# Reshaping a minibinder against a putative pyridoxamine 5'-phosphate oxidase domain

A tyrosine sits on a strand of the target, offering a binder both an aromatic ring and a hydroxyl group. Around it lie small hydrophobic side chains, the edge of a sheet and several arginines. The target is an Actinomycetota protein containing a putative pyridoxamine 5'-phosphate oxidase domain, and the binder has 72 residues.

Target sequence: MSVRIDPTQVAGAVARRPFAYVITVSSDDGPHVRAVVAQWLGESFVARVGRRTTNNVEETGTATIVWPPLSVGERRHEYDDHTVIADCSAKCRDNGDSHELTAKPKGAVWHRPAK

Starting binder: GVLFLLEVTIPKSVVNSPEKFEKFLKKIESVAKKNGVSDEQIELLKETMKNFQILFKYLGADTFKFEQEFKQ

Computed backbone of the complex, before any changes:
Amino acid sequence: MSVRIDPTQVAGAVARRPFAYVITVSSDDGPHVRAVVAQWLGESFVARVGRRTTNNVEETGTATIVWPPLSVGERRHEYDDHTVIADCSAKCRDNGDSHELTAKPKGAVWHRPAK
Amino acid sequence: GVLFLLEVTIPKSVVNSPEKFEKFLKKIESVAKKNGVSDEQIELLKETMKNFQILFKYLGADTFKFEQEFKQ
Repeated sequence: MSVRIDPTQVAGAVARRPFAYVITVSSDDGPHVRAVVAQWLGESFVARVGRRTTNNVEETGTATIVWPPLSVGERRHEYDDHTVIADCSAKCRDNGDSHELTAKPKGAVWHRPAK
Repeated sequence: GVLFLLEVTIPKSVVNSPEKFEKFLKKIESVAKKNGVSDEQIELLKETMKNFQILFKYLGADTFKFEQEFKQ
């Protein structure tokens, strides 16, 4: 079950979610998942990532960000039991001793698996 | 700084077997505890892996790779 989120509203939708996962793919490997803290800065999420995420983003220019549902005891509002999934255009840059992902939402949904 | 970086490759056979998945979670918990990860962070990690188990059952890949940094 998926309900569309306007890309400009994703930051508000995930404001109470402390944690996210960046999913990237490459031609050579299966999906790679990295746990991140995604911070909204203007038009994009920014997160610290590793070399494999960086290499995948350099190949594809894309990333998917997944925010899990809030824990049951923290659910207060409609959609707090839904996952937020955002398909993003993405780039990475080297900041010396770390890699920085910048990901701009292009499409997003509230998602709850049927059954 | 980074206290511990967890990197694992997870075969679909582990994702698809409740028994293997529970053994995997216990192994991950043990490794995280030995490296100083707090009980609170470990419970969040285990919840996270359970959420991804559901998601990755529908992916076509034979394996997926997971990494997470833990900080103080």

Every structure and every effect on binding described here comes from prediction, so each is a plausible estimate and none is a measurement.

At the start, the binder's third helix lies against that tyrosine, Y21, while its second strand pairs with the target's backbone from P31 to A35. Each variant is compared with the parent, meaning the best design up to that point.

## T48A/F52M

Both changes are in the third helix. Binder T48 touches and hydrogen-bonds to target Y21, and binder F52 rests against target Y21 and V33.

The modelled interface improves, and this variant becomes the parent. A48 and M52 keep the same neighbours, minus the hydrogen bond, and binder L55 now meets target I23. Smaller or more flexible side chains may let the helix settle better, though neither change can be credited alone.

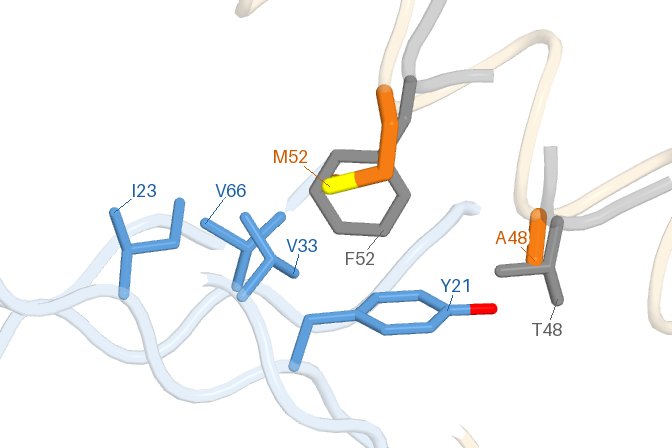
T48A/F52M near target Y21, I23 and V33, with old side chains in gray, new ones in orange and target residues in blue. Only one of the repeated predictions is pictured each time, with dashes for its possible hydrogen bonds; the text follows the consensus of the predictions, so the two can differ.

## A48M/T63Q

Binder A48 touches target Y21, while binder T63, on the second strand, only grazes target G30 and P31.

The modelled interface holds level, so the parent stays. M48 still touches the tyrosine and makes a backbone hydrogen bond to it, and Q63 remains peripheral. Position 48 apparently has room for a longer side chain, with no evident benefit in this pairing.

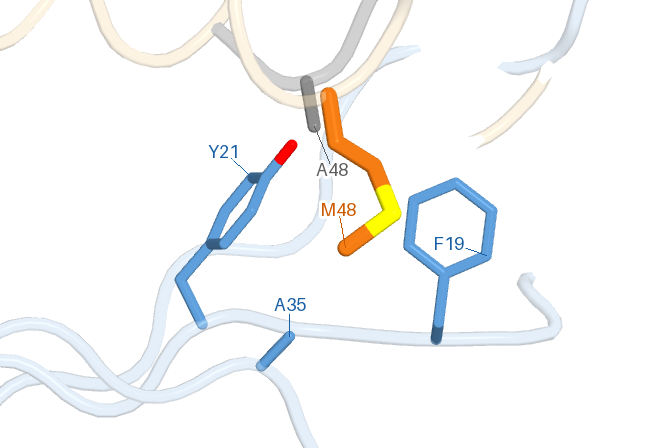
A48M beside target F19, Y21 and A35.

## L44D

Binder L44, in the third helix, leans on F19 in a target loop.

With aspartate there, the modelled interface is essentially unchanged, and the parent is kept. D44 has no lasting contact with the target, which suggests that the leucine's hydrophobic contact contributes little.

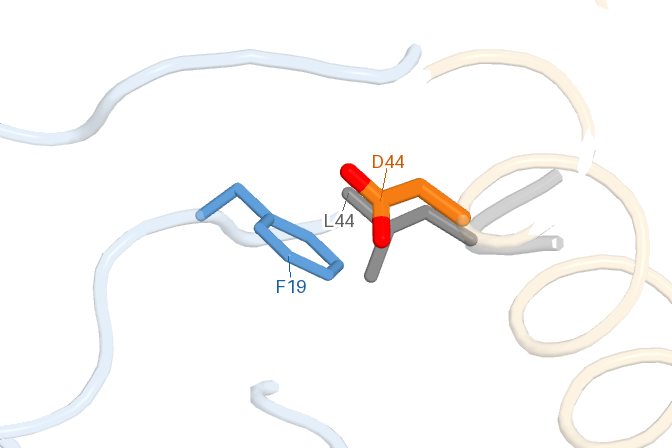
L44D next to target F19.

## L55G

Farther along the same helix, binder L55 contacts target I23.

The modelled interface deteriorates sharply, and the change is dropped. The binder can no longer be placed reliably. Glycine removes the hydrophobic side chain and also tends to destabilize helices, so either effect could be responsible.

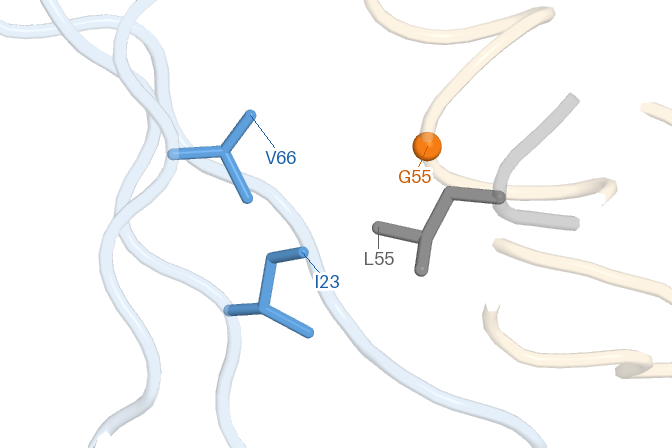
L55G near target I23 and V66.

## F66I/E69S

Both residues belong to the second strand. Binder F66 lies against target Y21 and V33, and binder E69 forms salt bridges with target R34 and R48.

This pair makes the modelled interface deteriorate severely and is discarded. No dependable binding pose emerges. An aromatic ring and a charge that complements the arginines disappear together, so their shares of the loss cannot be separated.

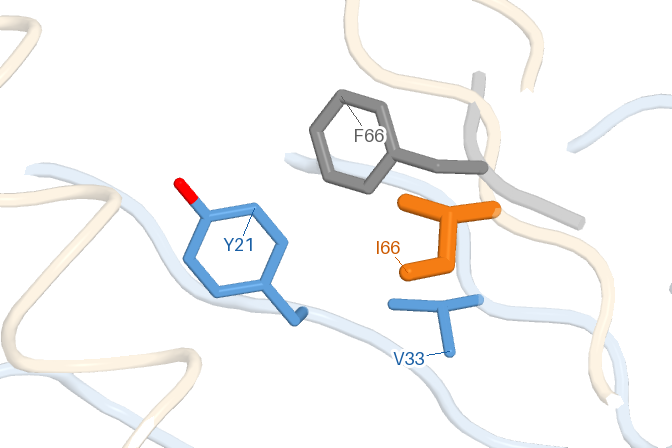
F66I, from F66I/E69S, beside target Y21 and V33.

## F66L

Here binder F66, the neighbour of target Y21 and V33, changes alone to leucine.

The modelled interface deteriorates, so phenylalanine stays. The variant's placement is uncertain. Since leucine is also hydrophobic, the site probably needs the size and flat shape of the ring as well.

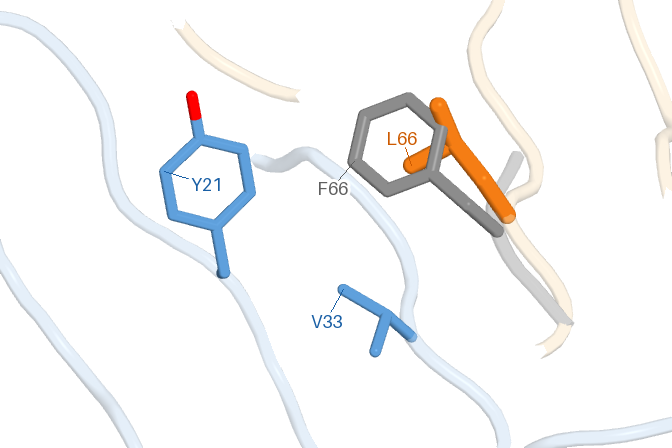
F66L beside target Y21 and V33.

## E67N

Binder E67 pairs through its backbone with target V33 and A35. It also touches target H32 and forms a salt bridge with target R34.

A steep deterioration of the modelled interface follows, leaving no trustworthy pose, and the parent stands. Asparagine is shorter, neutral and less suited to strands, so it may undermine both the salt bridge and the backbone pairing.

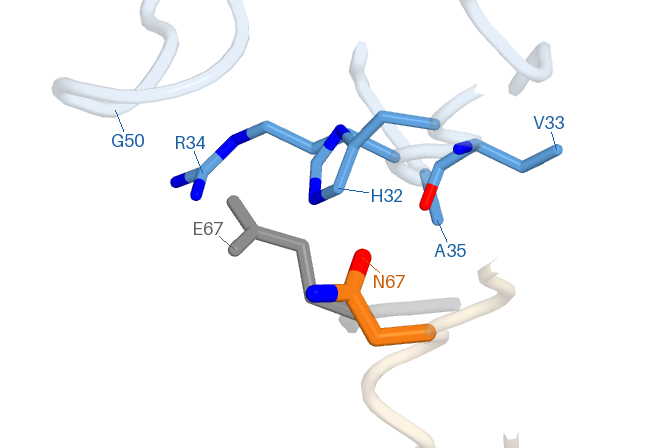
E67N alongside target H32, V33, R34 and A35.

## L3F/K65I

Binder L3, on the first strand, has no regular target contact. Binder K65 bonds through its backbone to target P31 and V33, touches target H32 and forms a salt bridge with target D29. It also brings its positive charge up against target R52.

The modelled interface improves, and both changes are carried forward. I65 keeps the backbone bonds and the histidine contact, F3 stays clear of the target, and binder E7 gains a salt bridge with target R52. Relieving the repulsion plausibly outweighs losing the bridge to target D29, and isoleucine suits a strand. A contribution from F3 cannot be excluded.

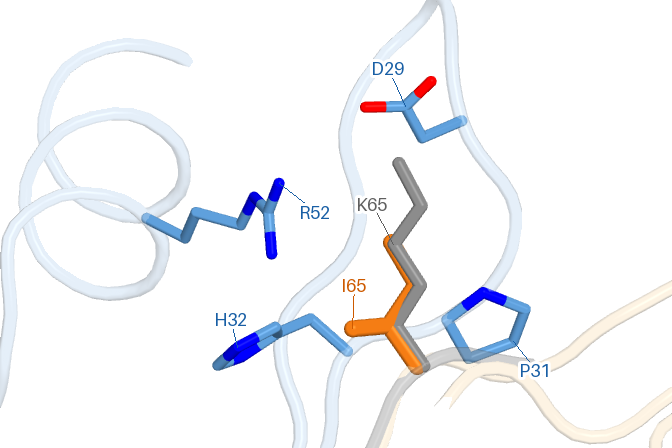
K65I, from L3F/K65I, among target D29, P31, H32 and R52.

## E7A/L55F

Binder E7, on the first strand, holds the salt bridge with target R52. In this parent, binder L55 just brushes target I23 and V66.

Together the changes make the modelled interface deteriorate, and neither is kept. A7 loses touch with the target, while F55 reaches target V66 and I85, and binder I65 meets target R52. The added contacts may fail to repay the lost salt bridge, or the larger ring may itself fit poorly.

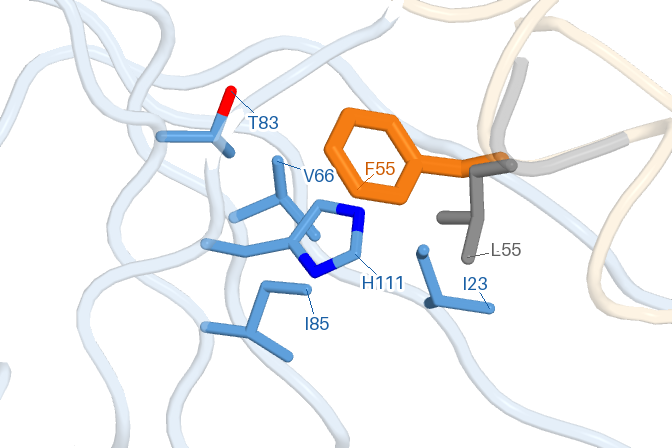
L55F, from E7A/L55F, near target I23, V66 and I85.

## E67W

Besides its backbone pairing and its salt bridge with target R34, binder E67 now hydrogen-bonds to target H32.

The modelled interface deteriorates heavily, with no credible placement of the binder, so glutamate remains. A large aromatic residue and the small, polar asparagine both fare badly here, which points to a need for glutamate's charge and reach.

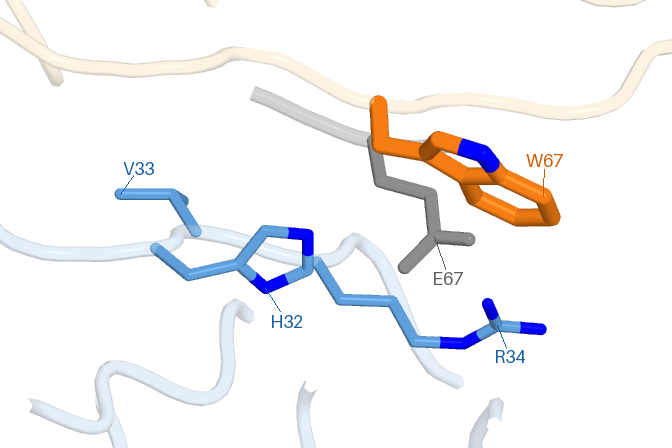
E67W beside target H32, V33 and R34.

## E7S

Binder E7, the salt-bridge partner of target R52, now changes by itself to serine.

The modelled interface deteriorates, and the parent is retained. S7 makes no persistent target contact, and binder I65 again meets the arginine. This isolated change supports the idea that the salt bridge matters and that hydrophobic contact does not replace it.

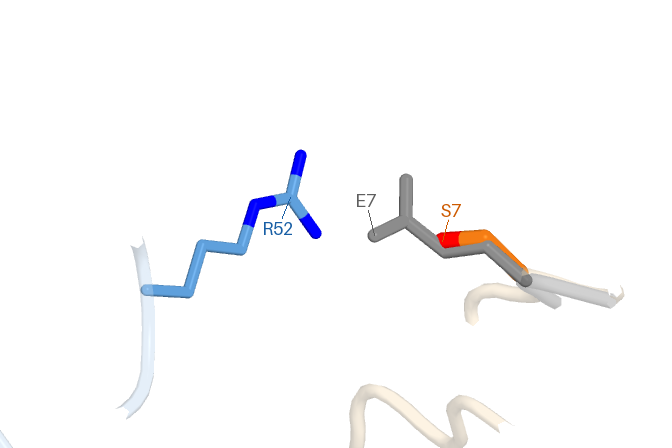
E7S near target R52.

## A61S

Binder A61 sits in the loop between the third helix and second strand, touching target P31.

Serine improves the modelled interface and joins the parent. S61 keeps the proline contact, and binder K71, some way off, now touches target R48. These contacts do not explain the gain, although a small polar residue may suit the loop.

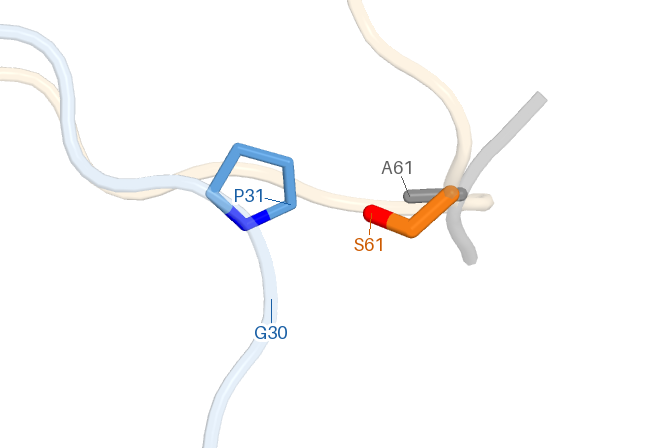
A61S next to target G30 and P31.

## F70L

Binder F70, near the end of the second strand, makes no consistent contact with the target.

The modelled interface improves, making this variant the parent. L70 also stays off the target, but binder F3 now touches target R48 and binder K71 no longer lies against that arginine. The benefit is probably indirect, with repacking inside the binder separating like charges.

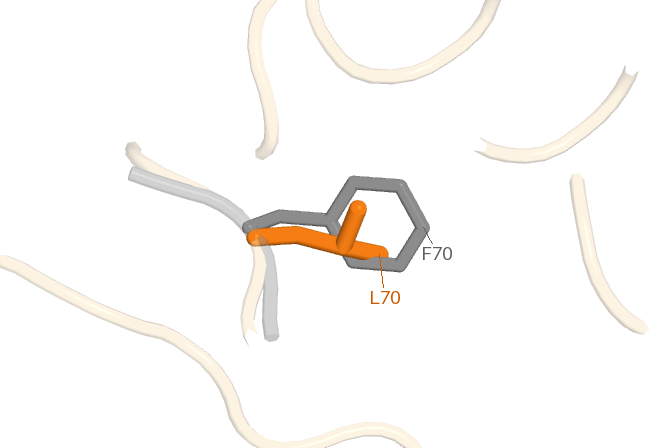
F70L, with no target residue near enough to be drawn.

## F66N

In the current parent, binder F66 touches target A35 as well as Y21 and V33.

With asparagine, the modelled interface deteriorates drastically, and the change is rejected. The binder takes a different pose, in which N66 has no stable target contact. A small polar group seems unable to cover this hydrophobic patch, consistent with the preference for a ring suggested by F66L.

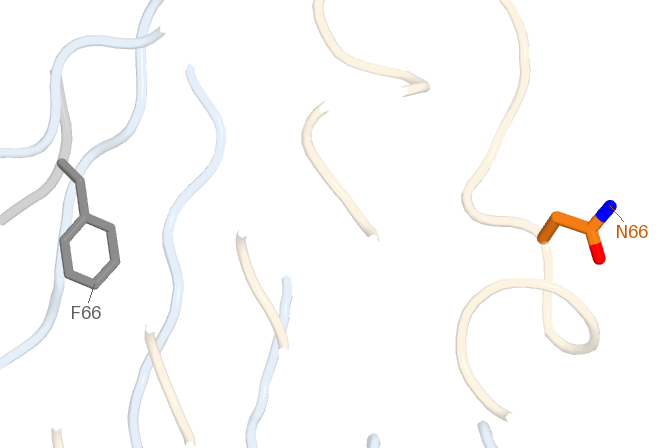
F66N, with the parent binder laid onto the variant's pose and no target residue near enough to be drawn.

## Y58L

Binder Y58, in the third helix, contacts target I23, T64 and I85 and hydrogen-bonds to target D87.

The modelled interface improves, and leucine is adopted. L58 nestles against target V66 and I85, without the hydrogen bond. A compact aliphatic side chain may fit this hydrophobic surface better than tyrosine does.

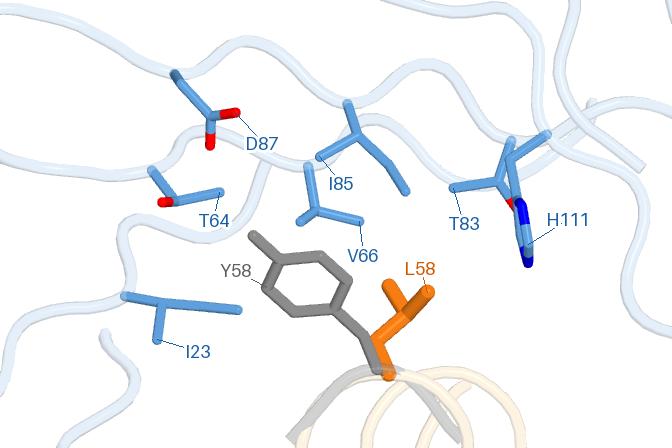
Y58L among target I23, T64, V66, I85 and D87.

## E69Y

Binder E69 lies against target R48 and forms salt bridges with it and with target R34.

The modelled interface deteriorates greatly, and the parent is kept. No reliable pose is found. Tyrosine cannot offset the arginines' charge, a shortcoming shared by serine in F66I/E69S, so an acidic residue is probably needed here.

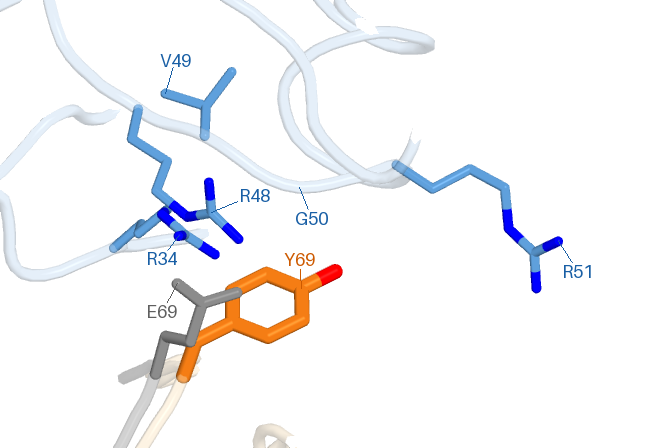
E69Y near target R34 and R48, with the variant laid onto the parent's pose.

## The resulting design

The best design carries L3F/T48A/F52M/Y58L/A61S/K65I/F70L. Its modelled interface is confidently predicted and greatly improved over the start.

Final binder: GVFFLLEVTIPKSVVNSPEKFEKFLKKIESVAKKNGVSDEQIELLKEAMKNMQILFKLLGSDTFIFEQELKQ

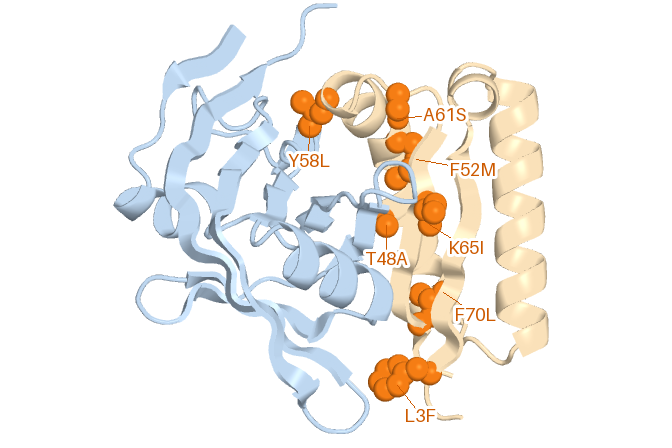
The final complex, with the target in pale blue, the binder in pale orange and side chains that differ from the start as orange spheres.

## What this target wants from a binder

The predictions favor a binder strand that pairs with the target's backbone at P31, V33 and A35 and presents two kinds of side chain. Binder F66 supplies an aromatic ring over target Y21, V33 and A35, where leucine and asparagine both fall short. Binder E67 and E69 supply negative charge for target R34 and R48, and E7 on the first strand does the same for target R52.

On the helix, the predictions favor leucine at binder positions 55 and 58, facing the hydrophobic surface formed by target Y21, I23, V66 and I85. Binder positions 44 and 48 appear more tolerant. Serine at 61 and leucine at 70 are also favored, perhaps for indirect reasons.

The predictions argue against glycine at binder position 55 and against neutral replacements for the three glutamates. More tentatively, they discourage lysines close to the target's arginines, with the uncharged I65 appearing to suit its position better.